Minibinder design against a Micromonosporaceae NAD(P)-binding domain protein

The target is an NAD(P)-binding domain-containing protein from Micromonosporaceae, and the sequence used here may be just one domain of it. The site is a mix of helices and loops, with both nonpolar and charged side chains. Nothing here has been made or assayed, so all structures and binding effects are predictions.

Target sequence: MRLAVIGAAGRIGSRIVTEARGRGHEVTSVVRTGGDADHVVVADVFDPSAVAAAVAGADVVVNAAGHAAQLDDAGFYVRAARSVVAALRTLDPPPRLIVVGGFGSLRDPAGGQYADRPGLPVQAAPEIVGQRDALTYYRDVEDLYWTYVSPPPGGIAPGERTGTFQLARDTIGDREVSSTLVSMEDYAIAVVDEAVHARHPHACVVVMG

Starting minibinder, 65 residues: DRPYELMEEIVEAYNRGDDEEMERLKDELAEELEREYGLDEDDVRDWFENYDDPKIVFGYIRILI

Computed backbone of the complex, before any changes:
Amino acid sequence: MRLAVIGAAGRIGSRIVTEARGRGHEVTSVVRTGGDADHVVVADVFDPSAVAAAVAGADVVVNAAGHAAQLDDAGFYVRAARSVVAALRTLDPPPRLIVVGGFGSLRDPAGGQYADRPGLPVQAAPEIVGQRDALTYYRDVEDLYWTYVSPPPGGIAPGERTGTFQLARDTIGDREVSSTLVSMEDYAIAVVDEAVHARHPHACVVVMG
Amino acid sequence: DRPYELMEEIVEAYNRGDDEEMERLKDELAEELEREYGLDEDDVRDWFENYDDPKIVFGYIRILI
């Protein structure tokens, strides 16, 4: 199949590209800067016309756009989400959308979201709150097929590609907070599996290692 | 990468109840995070004080590095 990966030069995006190509899929890498190369397109994620041109003809678009965590810009993820959605709405048929998300929207049995927990480091808040707010936005999007893929609350890190992980929906108990992290490599497997199988329309799923 | 290795070692110390080793490793992690990523050591230590389970803090750290 044909995938377009926005944020393909990032740590998670590059592993999604590697995984999809390793399975024999065609992958367009959409990057913010750089030169022309085979299957690489430069586009500003905040320019819907550029995004639409960059992902035209893809079966699946992966939004892995992110920013440096030290930038105090909690609005980044919602603005990127609005731009990507606007772009996909101009395509006929619109591709399916998979979003590389964050764990801030996940809930424990007490019903609180991780983005609202006391003690949230101010340095991490733009990423955690911004990604939670982006999911809130996607939940209002009814005319596109989208899936939001969250890392677990223990986080995501470079590691081994094992193929061993579990998927769950968006409620996680306090015990789940102490669960193992997921590797970026296994997270990429889960993203490409969703691209192939289309199992979770209009849902947040968490990948746990 | 040493910060990722330290986080794994802290989990191991936590699971076996080795509080002395766990606290030593947290101190080393705070020093490494400041050296490699510019995170304030005192902030990192304060984050650990908020939780009995250090894995909660690791999700925040992994976002920042």
């Amino acid at each position: 199949m044909r995938l377009a990966v926005i944020g393909a030069a990032g740590r998670i995006g590059s592993r999604i590209v590697t995984e999809a190509r390793g399975r024999g899929h065609e992958v367009t890498s959409v990057v913010r800067t750089g030169g022309d190369a085979d299957h690489v397109v430069v586009a500003d994620v905040f320019d819907p016309s550029a995004v639409a041109a960059a992902v035209a003809g893809a079966d699946v678009v992966v939004n892995a756009a992110g920013h440096a965590a030290q930038l105090d810009d909690a609005g980044f993820y919602v603005r990127a989400a609005r731009s990507v959605v606007a772009a996909l709405r101009t395509l006929d048929p619109p591709p399916r959308l998979i979003v590389v998300g964050g764990f801030g929207s996940l809930r424990d049995p007490a019903g609180g979201q991780y983005a609202d927990r006391p003690g949230l480091p101010v340095q991490a808040a733009p990423e955690i709150v911004g990604q939670r707010d982006a999911l809130t936005y996607y939940r209002d999007v009814e005319d596109l097929y989208w899936t939001y893929v969250s890392p677990p609350p223990g986080g995501i890190a470079p590691g081994e590609r094992t193929g061993t992980f579990q998927l769950a929906r968006d409620t996680i108990g306090d015990r789940e907070v102490s669960s193992t992290l997921v590797s970026m490599e296994d997270y990429a497997i889960a993203v490409v599996d969703e691209a192939v199988h289309a199992r979770h329309p209009h849902a947040c799923v968490v990948v746990m290692g | 990468d040493r910060p990722y290795e330290l986080m794994e070692e802290i989990v191991e110390a936590y699971n076996r109840g080795d509080d002395e080793e766990m606290e030593r490793l947290k101190d080393e992690l705070a020093e490494e995070l400041e050296r490699e990523y510019g995170l304030d050591e005192d902030d990192v230590r304060d984050w650990f004080e908020n939780y009995d389970d250090p894995k909660i803090v690791f999700g925040y750290i992994r976002i920042l590095i």

At the start, the binder's fourth helix supplies most of the interface. Its Tyr60 lies against target Phe103, Leu120, Pro121 and Ile128, and its Ile63 against target Phe103, Glu127 and Ile128. Each mutant is built on and compared with the working design, the best one up to that point.

D1S + K55G increases predicted affinity. Binder position 1 has no stable target contact as either Asp or Ser. In helix 4, Lys55 rests on target Ser178, whereas Gly55 only grazes Pro153, Gly154, Val177 and Ser178. Removing the side chain may let the helix sit more comfortably against these loops, although the two mutations are not tested apart. Both enter the working design.

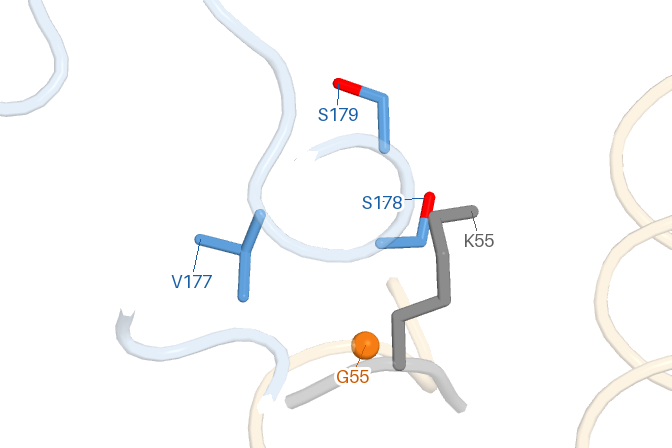
K55G beside target Val177, Ser178 and Ser179, with the old side chain in gray, the new in orange and the target's residues in blue. Each close-up shows one of several predicted models, with close polar atoms joined by dashes; a bond that most other predictions lack is treated as absent in the text.

Y51E ranks far better. In the loop before helix 4, binder Tyr51 hydrogen-bonds to the backbone of target Pro118, while Glu51 forms a salt bridge with target Arg117. Binder Trp47 loses its packing on target Gln123, but the charge pairing probably outweighs both lost contacts. Glu51 is kept.

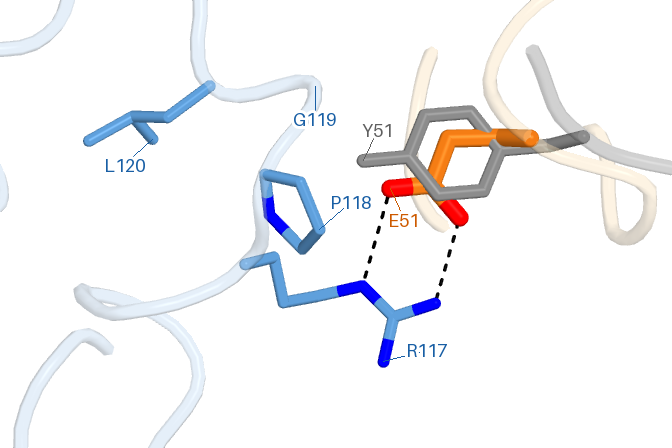
Y51E and the target stretch from Arg117 to Leu120.

R62V leaves predicted affinity about the same. Arg62, in binder helix 4, hydrogen-bonds to the backbone of target Gly154 and lies along Gly155 and Leu181. Val62 instead packs on target Ile156 and hydrogen-bonds through its own backbone to target Arg11. Nearby, binder Ile56 trades target Val177 for Phe103 and Tyr114, and binder Ile63 loses Phe103. The exchanges seem to balance, and Arg62 stays.

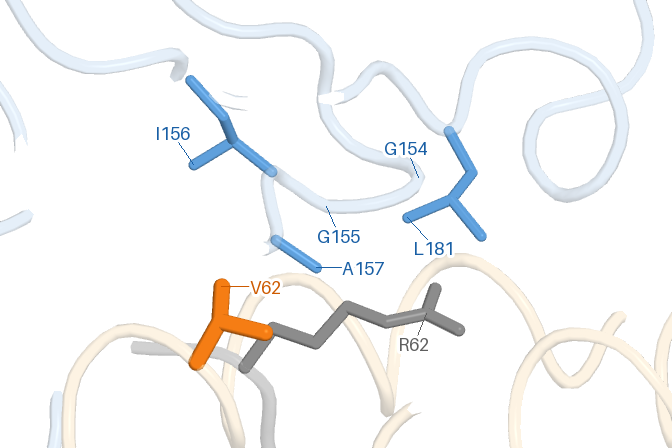
R62V near target Gly154, Gly155, Ile156 and Leu181.

G55E is computed to be strongly unfavorable. Where the binder's glycine hardly meets the target, Glu55 presses on target Val177 and Ser178. More contact is not necessarily better: the likely problem is a bulky, charged group in a tight space with no positive partner. The working design retains Gly55.

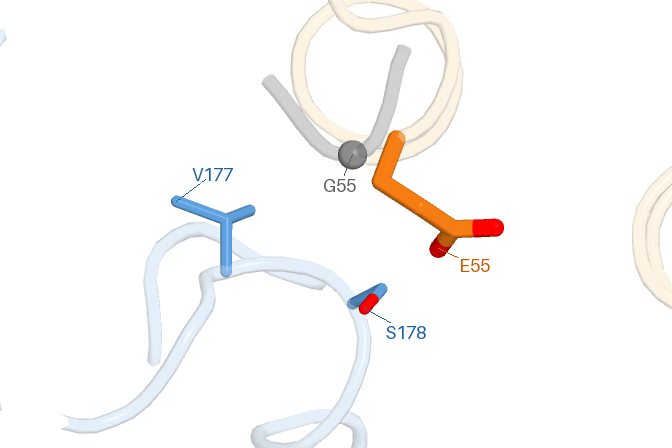
G55E next to target Val177 and Ser178.

With V57A + F58L, predicted affinity increases. Both mutations shrink side chains in binder helix 4. Position 57 has no lasting target contact before or after, and position 58 just brushes target Gly154 as either Phe or Leu. The one gain is packing between binder Leu64 and target Ala124. The helix may settle a little differently, but neither mutation can be credited alone. Both are carried forward.

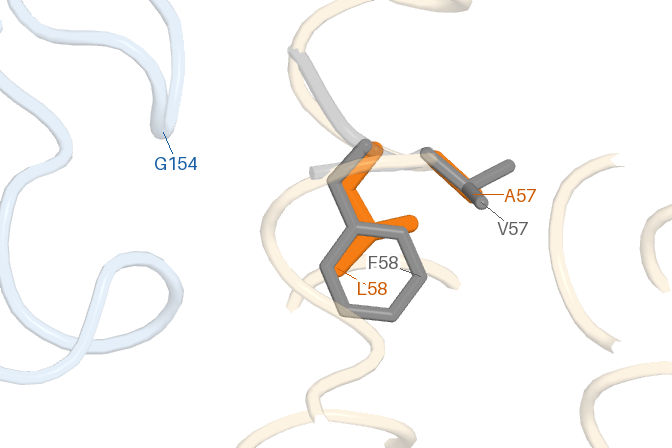
V57A + F58L with target Gly154.

I56M makes no real difference to the ranking. Ile56, in binder helix 4, packs on target Tyr114 and Val177, and the longer Met keeps both while also reaching Phe103. Either nonpolar side chain appears to suit this hydrophobic patch, and Ile56 remains.

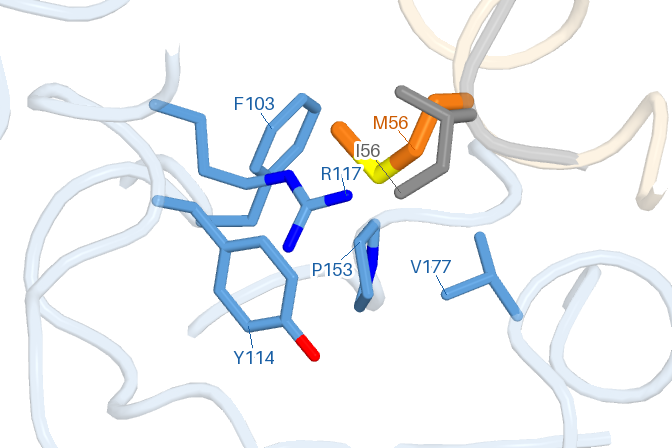
I56M among target Phe103, Tyr114, Arg117 and Val177.

E41A + R45L is computed to be neutral. These positions in binder helix 3 do not engage the target, whether charged or nonpolar, which fits the unchanged result. The pair is not adopted.

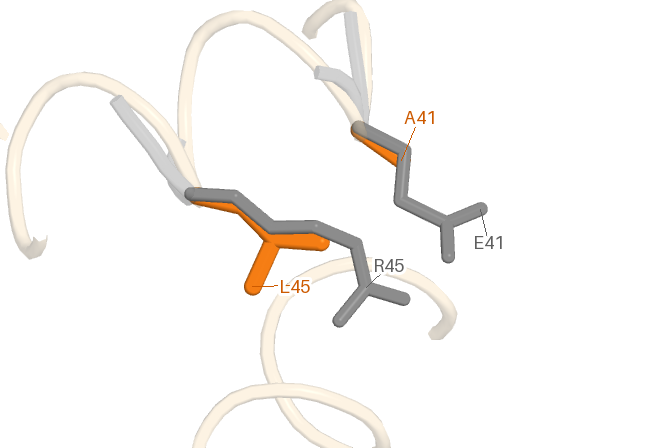
E41A + R45L, with no target residue near enough to be drawn.

Y4F + E51R ranks worse. In binder helix 1, Tyr4 packs on target Ala157 and Pro158, and Phe4 holds only Ala157. Binder Ile56 also shifts from target Val177 to Phe103. Arg51 has no stable contact, so the salt bridge to target Arg117 is gone. Given the earlier gain from Glu51, the charge reversal is the likelier cause, though Phe4 may contribute. Both mutations are dropped.

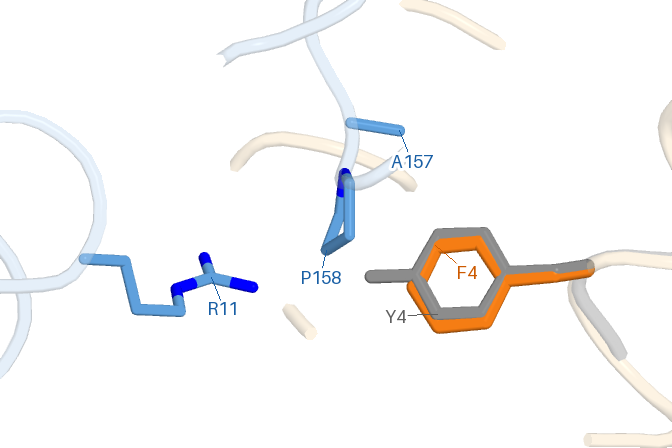
Y4F near target Arg11, Ala157 and Pro158.

Predicted affinity holds steady with N15E + E31R. The mutations lie in binder helices 1 and 2, where neither the old nor the new side chains make a persistent target contact. Charge at these positions seems to matter little, and the working design is unchanged.

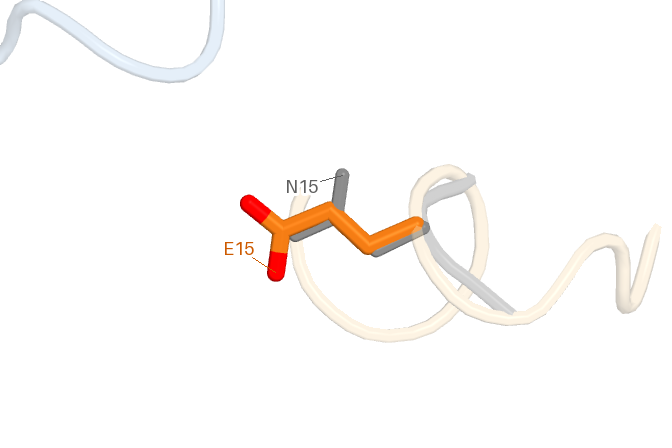
N15E, with no target residue within drawing range.

Y4R + G55S sharply decreases predicted affinity. Binder Arg4 gives up the tyrosine's packing on target Ala157 and Pro158 and brings a positive charge close to target Arg11. Binder Ser55, small as it is, pushes against target Val177 and Ser178. Helix 1 of the binder also loses contacts, Val11 with target Ser178 and Tyr14 with target Glu176. Repulsion, crowding or both could be responsible, and neither mutation is kept.

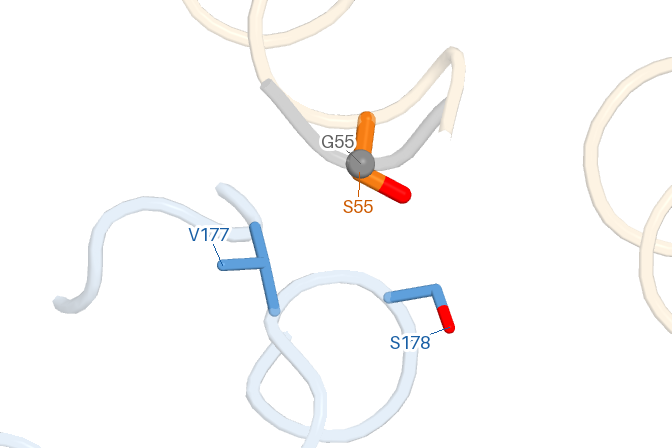
G55S beside target Val177 and Ser178.

V11H is computed to be unfavorable. Val11, in binder helix 1, packs on target Ser178. His11 keeps that packing and adds a hydrogen bond to the same residue's backbone, so the contacts do not explain the drop. The cost of fitting and partly burying a larger polar ring is one possibility. Val11 stays.

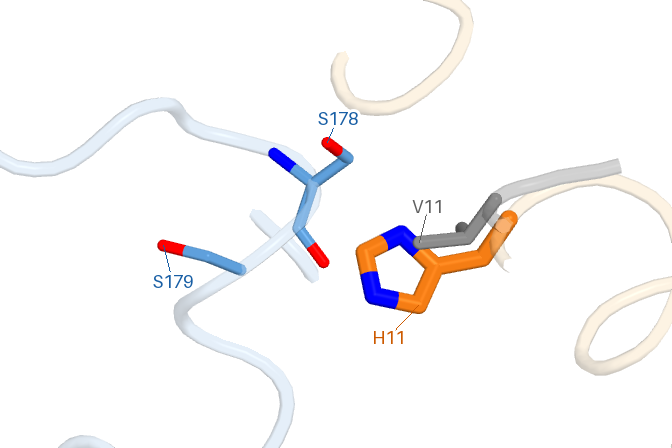
V11H with target Ser178 and Ser179.

E51V + I63F ranks worse than the working design. Binder Val51 cannot pair with target Arg117. Binder Ile63 nestles against target Phe103, Glu127 and Ile128, but Phe63 only skims Glu127, suggesting that the ring does not fit there. Elsewhere, binder Ile56 gains packing on Arg117, while binder Tyr14 and Asp53 move away from target Glu176. Each mutation removes a plausible anchor, so the loss cannot be assigned to one, and both are discarded.

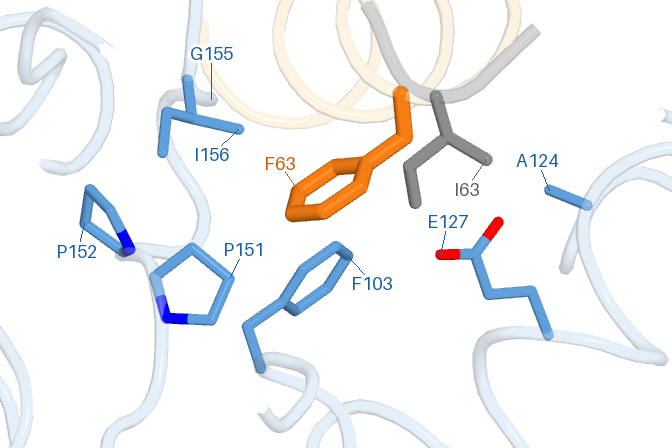
I63F near target Phe103, Ala124, Glu127 and Ile156.

Predicted affinity decreases with W47F + G55K. In binder helix 3, Phe47 preserves the tryptophan's packing on target Pro121 and adds Gln123. The restored Lys55 lies on target Ser179, and binder Ile56 picks up target Arg117. As in the mutant carrying Ser55, binder Val11 parts from target Ser178 and binder Tyr14 from target Glu176. A side chain at 55 may be wedging the surfaces apart, although an effect of Phe47 is not excluded. Trp47 and Gly55 remain.

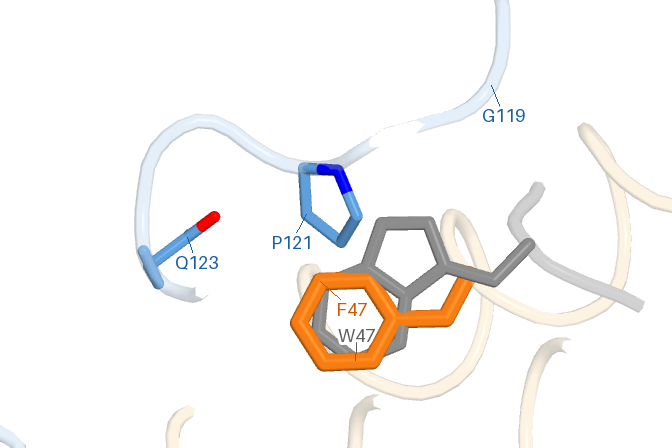
W47F with target Gly119, Pro121 and Gln123.

Y14L + D43E ranks about level with the working design. Binder Tyr14 hydrogen-bonds to target Glu176 and packs on it and Ser178, whereas Leu14 makes only glancing contact with Ser178. Binder Glu43 keeps the aspartate's hydrogen bond to target Gln123. Binder Asp53 loses its hydrogen bonds to target Val177 and Ser178, but binder Asp52 gains a salt bridge to target Arg117, and binder Ile56 and Tyr60 gain packing on Arg117 and Gly119, respectively. Gains on one side of the site may offset losses on the other. The mutant is not carried forward.

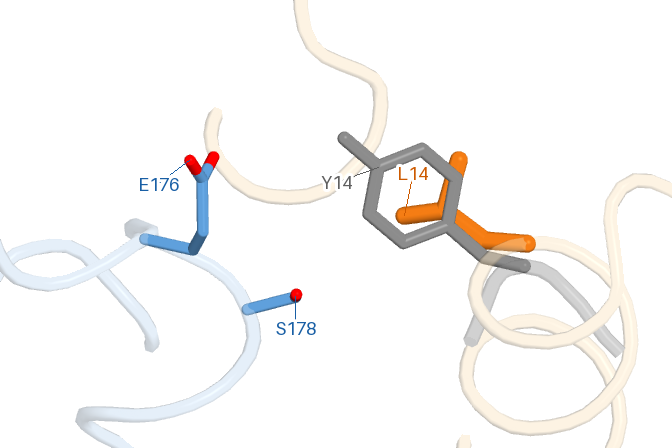
Y14L beside target Glu176 and Ser178.

L58P + L64W ranks far worse. In the working design, binder Leu58 lightly touches target Gly154 and binder Leu64 packs on target Gln123 and Ala124. The mutant cannot be placed on the target with confidence, so its contacts are unknown. Proline could distort helix 4, and tryptophan could be too large for the leucine's place. Both leucines stay.

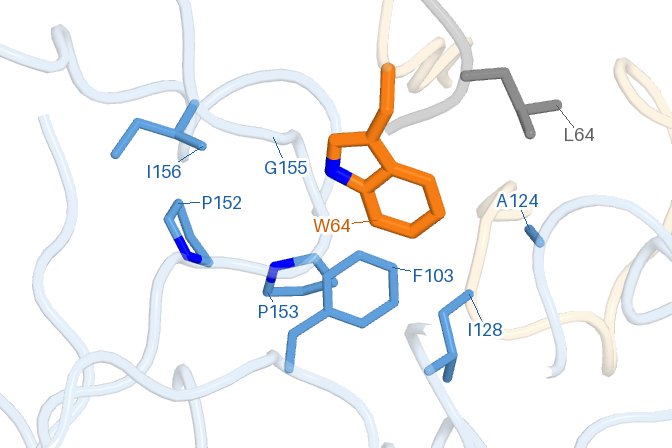
L64W, with the mutant laid onto the earlier design's pose, near target Phe103, Ala124, Ile128 and Ile156.

I63D + I65H produces a large decrease in predicted affinity. Binder Asp63 loses the isoleucine's packing on target Phe103, Glu127 and Ile128 and puts a negative charge near Glu127. At the binder's C terminus, Ile65 grazes target Arg11, and His65 grazes Arg11 and Ala69. Binder Tyr14 also loses target Glu176, and binder Asp53 its hydrogen bond to the backbone of target Val177. Asp63 is the more probable cause, though it is not tested alone. Neither mutation is retained.

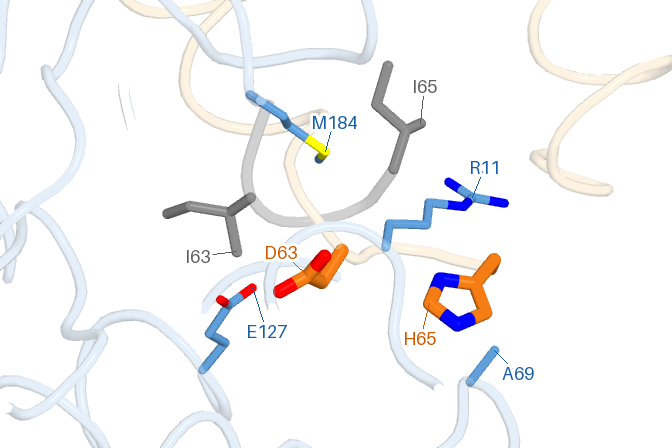
I63D + I65H, with the old binder laid onto the new pose, near target Arg11, Ala69, Glu127 and Met184.

The best design overall is D1S + Y51E + K55G + V57A + F58L. It ranks far better than the start, and its interface is predicted with confidence.

Final sequence: SRPYELMEEIVEAYNRGDDEEMERLKDELAEELEREYGLDEDDVRDWFENEDDPGIALGYIRILI

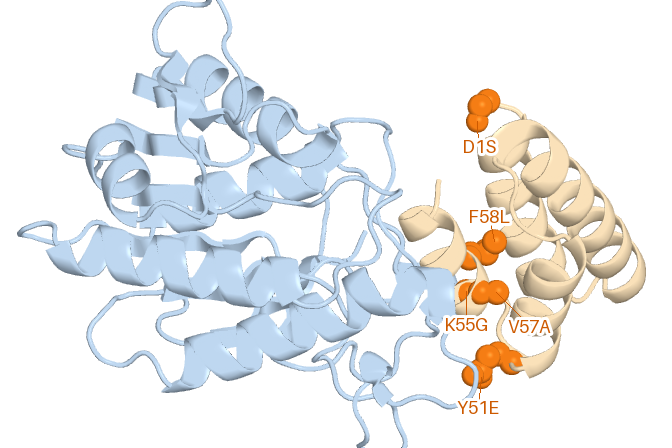
The final complex, with the target in pale blue, the binder in pale orange and the side chains that differ from the start as orange spheres.

On this target, the predictions favor a nonpolar face on binder helix 4, with Tyr60 and Ile63 against target Phe103 and Ile128, Leu64 against Gln123 and Ala124, and Ile or Met at 56 against Tyr114 and Val177. They favor Glu at binder position 51 to pair with target Arg117, and Gly at 55 beside target Val177 and Ser178. Around this core, binder Tyr4 covers target Ala157 and Pro158, binder Trp47 covers target Pro121, and binder Val11 is preferred to His against target Ser178. The polar contacts of binder Tyr14, Asp53 and Arg62 appear exchangeable for others.

The predictions argue against a side chain at binder position 55, most clearly Glu. Less certainly, because these come from paired mutations, they disfavor giving up the acid at 51, placing a positive charge near target Arg11 or a negative one near target Glu127, and putting Phe at binder position 63, Pro at 58 or Trp at 64.